User: What surface does this nanobody cover on its bacterial target, an Arm DNA-binding domain-containing protein?

Target: MKKENFTVTRISAYRCEDGKQQSIFWDAKTPGLGLRVTQSGSRAYVFESRLVGKTLRITIGDARVLDLGRAQLEATRLKALVGEGIHLSSRL

Starting nanobody: EVQLVESGGGLVQPGGSLRLSCAASGVNTSNSIMGWFRQAPGKGREFVATHVRWRGAGRTNYADSVKGRFTISRDNAGNSVYLQMNSLRAEDTAVYYCLFIDIPEDPGAAPKEYWGQGTQVTVSS

Model: It covers a helix and the strands beside it. The target's helical L81 and V82 lie against the binder's framework and CDR2, while its strand residues L51, L56 and I58 meet CDR2 and CDR3. Numbering is sequential along each chain, without an antibody scheme. All structures and binding effects here come from computed models, not measurements.

User: Each step mutates the binder and is compared with the reference, the best design so far. Do you estimate that L99→I and I103→R strengthen, weaken or preserve binding?

Model: They weaken it greatly, by this estimate, leaving no reliable pose. In CDR3, L99 grazes the target's L81, and I103 rests on its L56 and I58. Arginine probably suits that greasy patch poorly, though either mutation could be responsible.

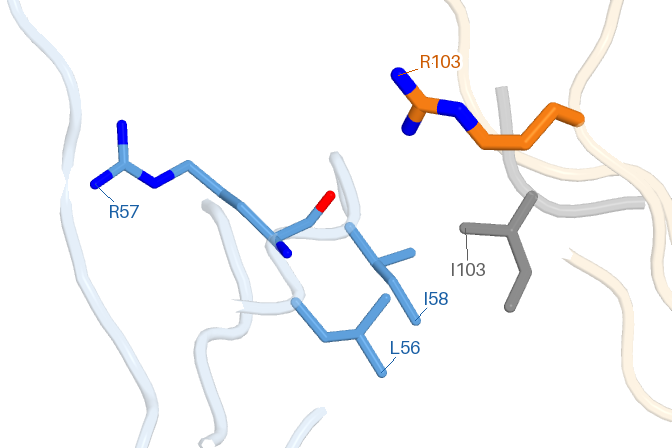
I103→R superimposed near target L56, R57 and I58, with old side chains gray, new ones orange and target residues blue. Throughout, dashed lines are the polar contacts of just the one model drawn; some don't hold up in repeat predictions, and the text doesn't count them.

User: Is the variant with T50→V and R59→S worth pursuing?

Model: No, it is predicted to bind far worse, with no dependable placement. Both sit in CDR2. T50 hydrogen-bonds to the backbone of target L81, which valine's side chain cannot do, and serine is probably too short to replace R59 against target L51.

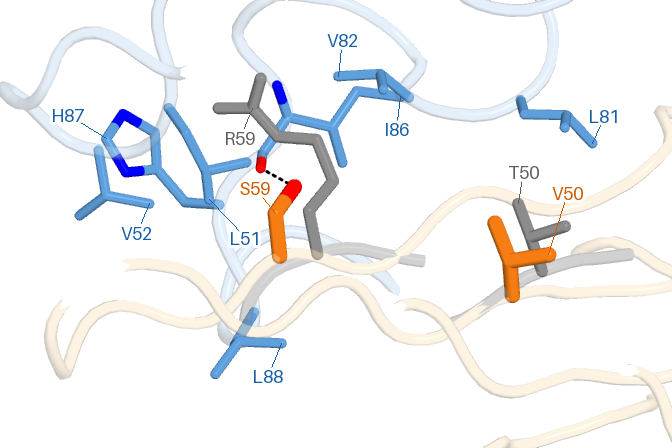
R59→S and T50→V near target L51, L81 and V82.

User: Do N28→S, G108→F and P111→K leave affinity intact?

Model: No, predicted affinity drops sharply, and the model finds no convincing complex. N28 in CDR1 has no steady contact. In CDR3, G108 brushes target R36 and P111 lies on target I58. These contacts don't reveal which mutation does the damage.

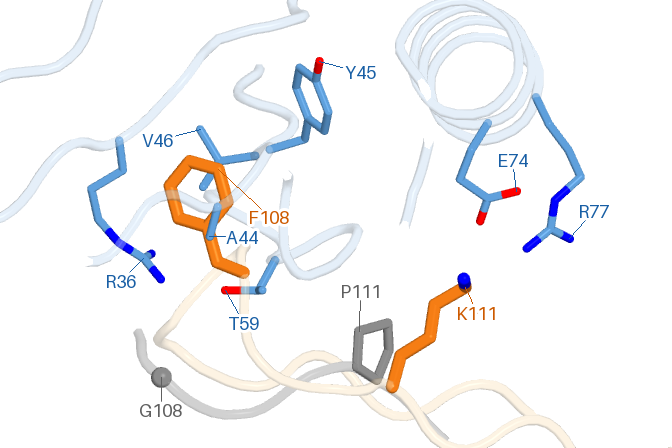
P111→K and G108→F superimposed near target R36, T59, E74 and R77.

User: Would V52→N, G56→W and A109→H bind less well than the reference?

Model: Yes, far less well in the prediction, with no trustworthy pose. The binder's V52 in CDR2 sits against target V82, a nonpolar contact that asparagine may serve badly. G56 and A109 only skim target K54 and T59, but their bulkier replacements could contribute.

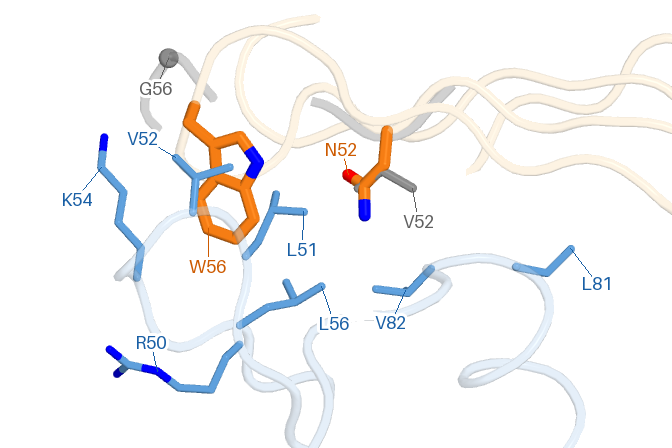
V52→N and G56→W superimposed near target L51, K54 and V82.

User: Do R55→G and A57→V make the association less stable?

Model: No, modelled stability is about the same, so the reference stays. Glycine gives up R55's packing and backbone hydrogen bond with target K54, while valine keeps A57's contacts with the target's L51 and V52. The arginine at this CDR2 position appears dispensable.

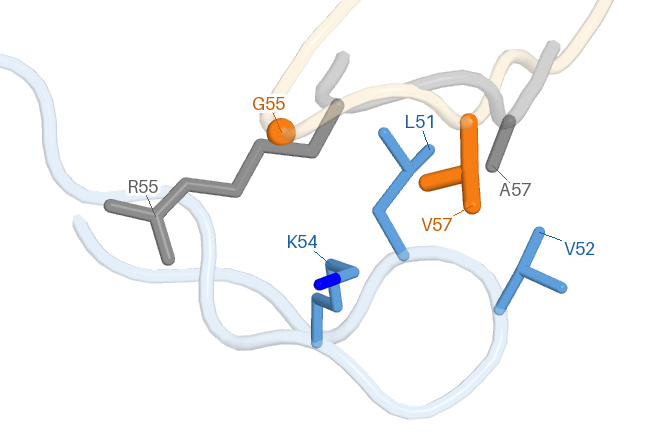
A57→V and R55→G beside target L51, V52 and K54.

User: Say whether R55→Q, G58→A and P111→L raise binding.

Model: They don't; predicted binding is about flat, and none is kept. Glutamine retains the backbone bond to target K54, A58 makes only glancing contacts, and leucine replaces proline against target I58. Binder R59 gains bonds to the target's backbone, while I103 leaves target L56 and P107 loses its bond to target R36. These shifts may offset each other.

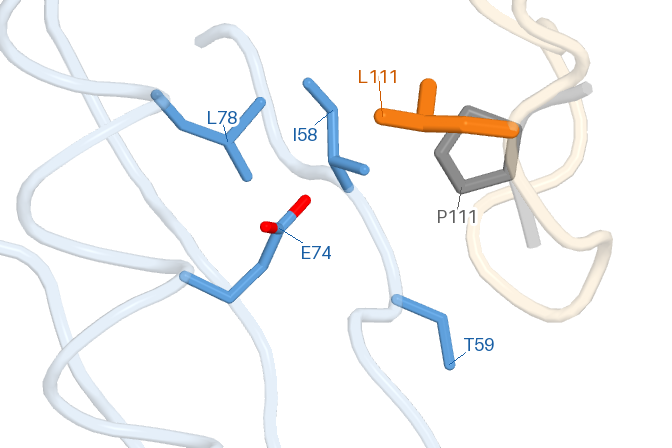
P111→L near target I58, T59, E74 and L78.

User: What is your estimate for V52→D, R59→Y and P107→A?

Model: They weaken binding greatly, by this estimate, and the pose becomes uncertain. Aspartate would put a charge against target V82, and tyrosine changes the shape that meets target L51. In CDR3, P107 bonds through its backbone to target R36 and T59. Alanine could do that too, but might loosen the loop.

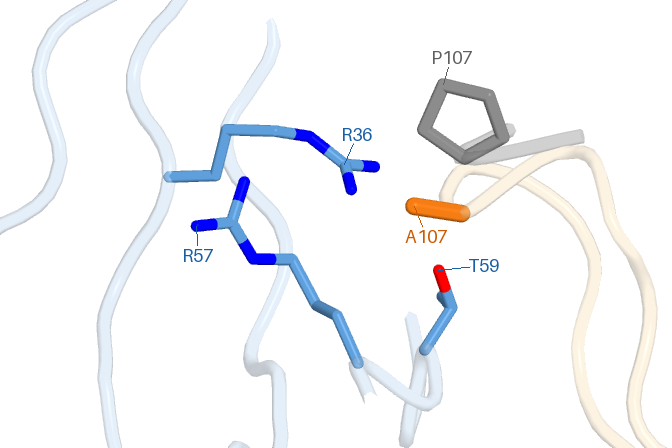
P107→A superimposed near target R36, R57 and T59.

User: Is the variant with G108→F and A109→Y worth pursuing?

Model: Yes, it is predicted to bind better and becomes the reference. F108 grazes target R36, as glycine does, and now T59 too, while Y109 stays in light contact with T59. Such slight contacts don't explain the gain, though the larger residues might restrict CDR3's motion. Evidently G108→F is not harmful in every combination.

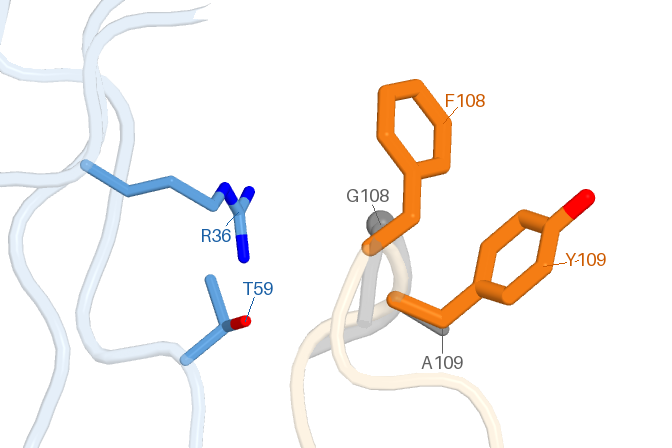
G108→F and A109→Y beside target R36 and T59.

User: Do R59→P, I101→T and P111→T leave affinity intact?

Model: No, computed affinity falls steeply, and no pose is convincing. In this reference, R59 lies on target L51 and hydrogen-bonds to the backbone of target R50 and E84, a reach that proline lacks. The threonines also add polarity in CDR3, where I101 skims target L81 and P111 meets target I58.

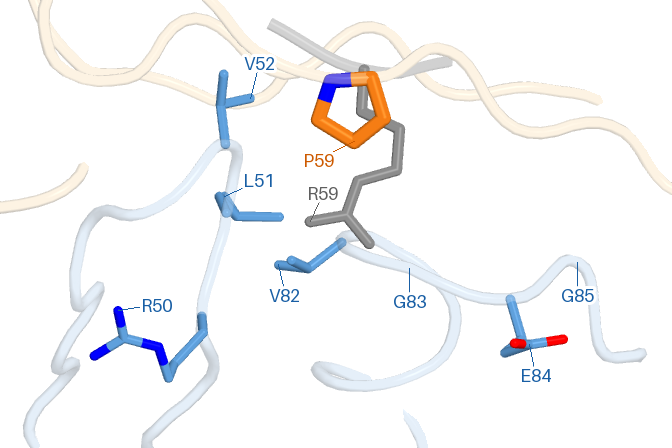
R59→P near target R50, L51 and E84.

User: Would A57→D, R59→K and Y109→N bind less well than the reference?

Model: Yes, much less well according to the model, which cannot place the binder reliably. Aspartate brings charge to the target's nonpolar L51 and V52, where both alanine and valine fit. Lysine keeps R59's charge but lacks its branched hydrogen-bonding group, and asparagine removes the ring near target T59. Any of these could matter.

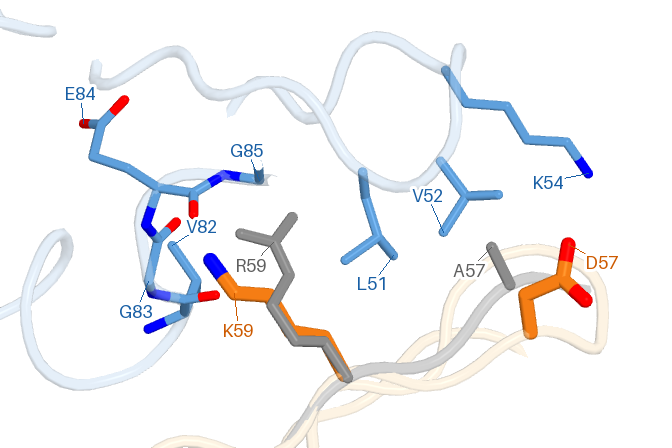
R59→K and A57→D superimposed near target L51, V52 and E84.

User: Do I33→T, W54→Y and L99→V make the association less stable?

Model: Yes, it is modelled as less stable, and the binder adopts a different pose. W54 in CDR2 covers target L51, T55 and L56 and bonds to T55's backbone, whereas Y54 lands on target D67, G69 and R70. Position 33 in CDR1 trades light contact with target L81 and V82 for packing and a hydrogen bond at target V65, and V99 has no steady partner. Tryptophan may help hold the original site.

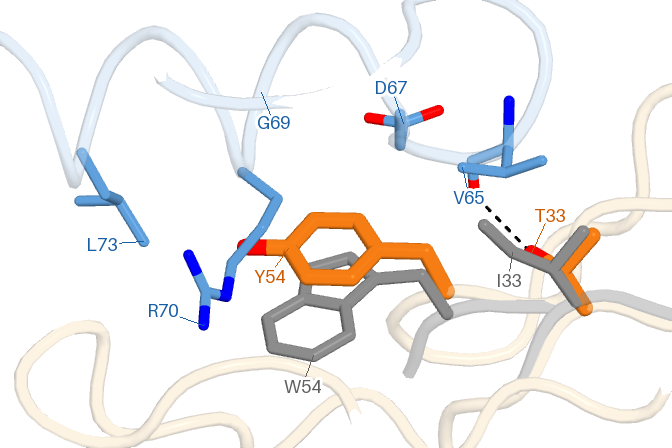
W54→Y and I33→T, with the binders superimposed, near target V65, D67, G69 and R70.

User: Say whether R59→K, F108→D and P111→E raise binding.

Model: They don't; they lower predicted binding greatly, leaving no credible pose. Lysine may again fail to reproduce R59's bonds to the target's backbone. Aspartate removes the ring beside target R36, and glutamate puts negative charge by target I58, where nearby target E74 could repel it.

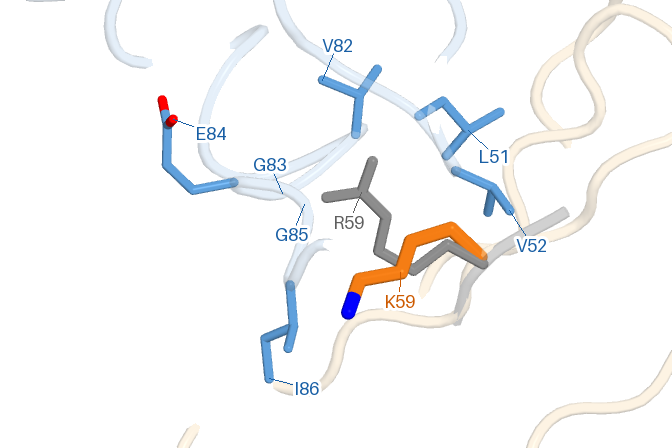
R59→K superimposed near target L51, G83 and E84.

User: Do you estimate that R55→W and I101→F strengthen, weaken or preserve binding?

Model: They weaken it, by this estimate. Tryptophan still lies against target K54 but loses the backbone bond, and F101 reaches target L78. In the binder's framework, F47 and N61 lose their hold on target L81, with N61 moving to target A80 and G83. R59 also loses its bond to target E84. The added bulk may nudge the binder out of its seat.

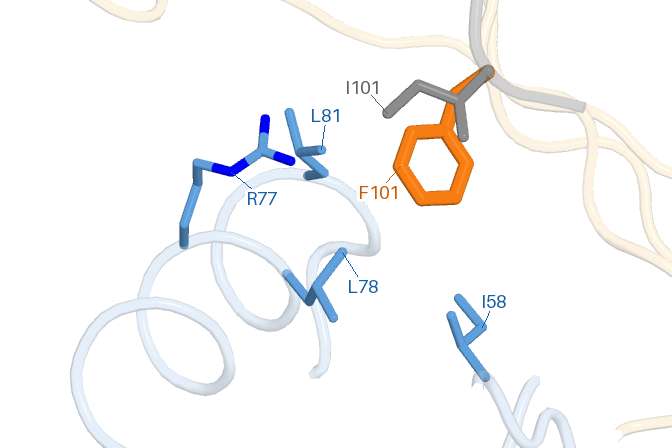
I101→F near target I58, R77, L78 and L81.

User: Is the variant with V52→M, I101→L and Y109→S worth pursuing?

Model: No, it is expected to bind far worse, and its placement is unresolved. Methionine and leucine remain nonpolar but drop the branch next to the backbone, so shape may matter against target V82 and L81. Losing the tyrosine near target T59 is another possible cause.

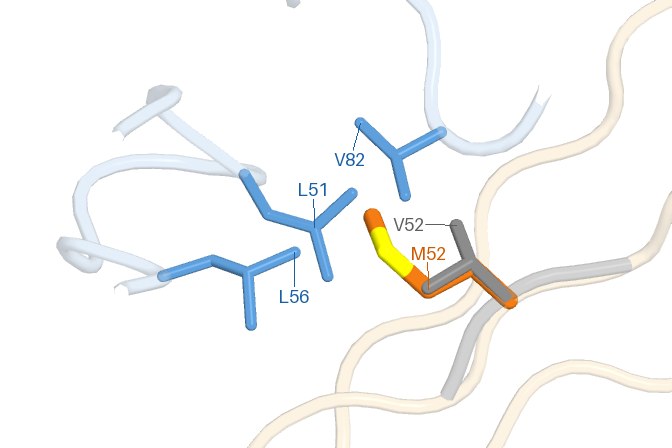
V52→M superimposed near target L51, L56 and V82.

User: Do P107→G and P111→V leave affinity intact?

Model: No, predicted affinity drops. Glycine keeps the backbone bonds to target R36 and T59 but loses proline's contact with target R57, while valine still meets target I58. Binder R55 stops packing against target K54, and R59 exchanges its bond to target E84 for contact with G83. Removing both prolines plausibly makes CDR3 too flexible.

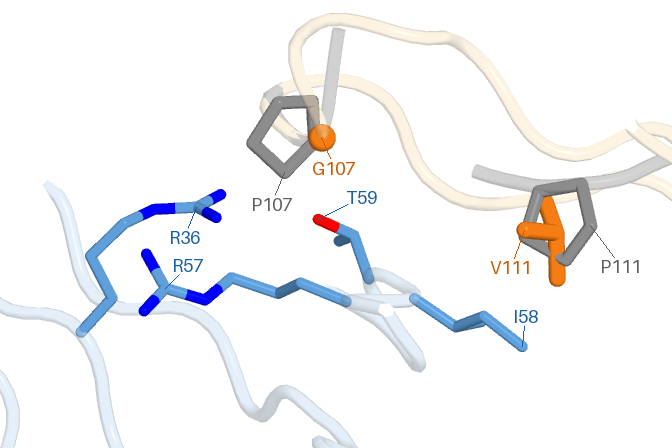
P107→G and P111→V beside target R36, R57, I58 and T59.

User: Would S30→R, E105→D and P111→K bind less well than the reference?

Model: No, this variant is predicted to bind far better and becomes the reference. Position 30 in CDR1 and position 105 in CDR3 have no steady contact before or after. K111 keeps the contact with target I58, extends to L78, forms a salt bridge with E74 and pairs backbone to backbone with T59. That seems to outweigh the nearby positive charge of target R77 and the loss of binder contacts with target K54, L56 and E84.

Lysine is the likeliest contributor, but it is not isolated. It also appears in the much weaker variant with N28→S and G108→F, so its value probably depends on context.

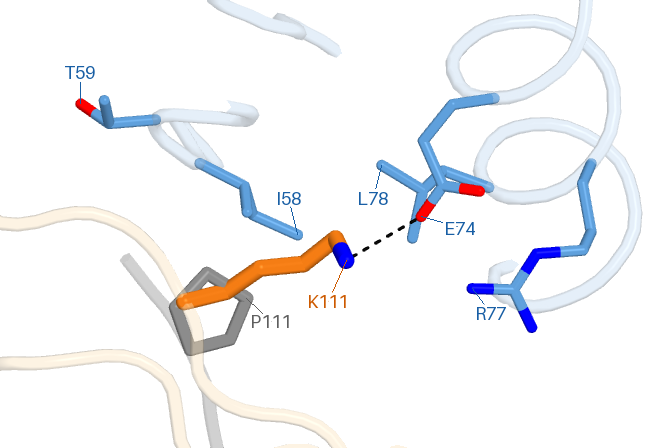
P111→K among target I58, T59, E74, R77 and L78.

User: Do W54→L and Y109→N make the association less stable?

Model: Yes, far less stable in the model, with no pose to rely on. Leucine lacks tryptophan's broad face for target L51, T55 and L56, and its ring NH for hydrogen bonding. Tyrosine's removal near target T59 may add to the loss. The reference stays.

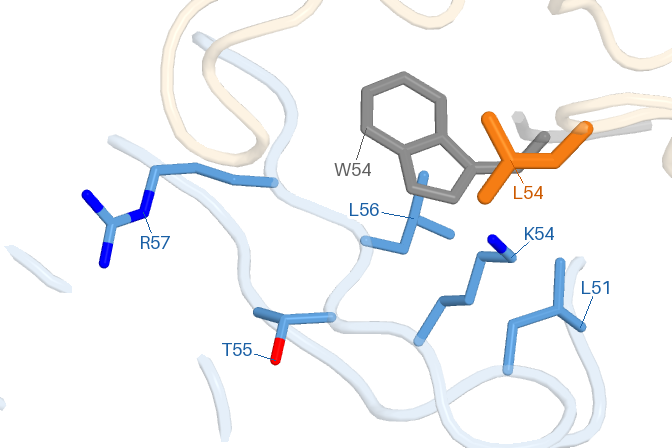
W54→L superimposed near target L51, T55 and L56.

User: Which design comes out best, and what does this target want?

Model: The best carries S30→R, E105→D, G108→F, A109→Y and P111→K. Its modelled interface is confident, and it is predicted to bind far better than the start.

Final nanobody: EVQLVESGGGLVQPGGSLRLSCAASGVNTRNSIMGWFRQAPGKGREFVATHVRWRGAGRTNYADSVKGRFTISRDNAGNSVYLQMNSLRAEDTAVYYCLFIDIPDDPFYAKKEYWGQGTQVTVSS

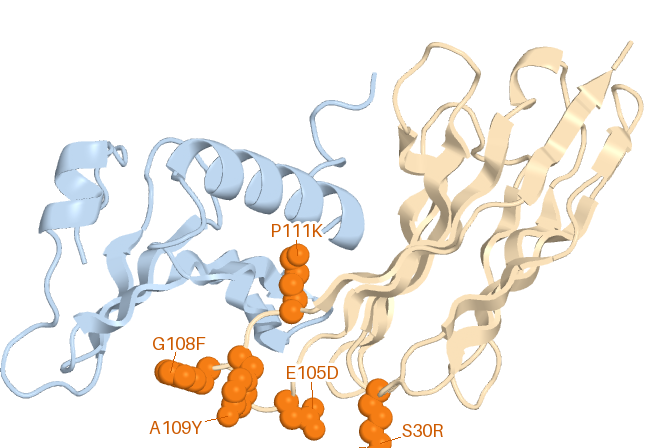
The whole final complex, with the target pale blue, the binder pale orange and the changed side chains as orange spheres.

The predictions favor nonpolar cover for the target's helix, with binder F37, F47 and T50 around L81, T50 also bonding to its backbone, and binder V52 against V82. Along the target's strands, they favor the broad ring of W54, a small nonpolar residue at binder position 57, and I103 against target I58. Binder R59 rests on target L51 and bonds to nearby backbone, and every variant replacing it fares far worse.

In CDR3, they favor P107 for its fit by target R36 and T59, and aromatics at 108 and 109, although the contacts leave their role unexplained. K111 and E113 complement the target's E74 and R77 respectively. Binder position 55 seems more forgiving, accepting glycine or glutamine.

The predictions discourage charge at binder positions 52, 57 and 103, an acid at 111, extra bulk at 101, and replacing W54 or Y109. Because every step combines mutations, these preferences for individual positions remain inferences.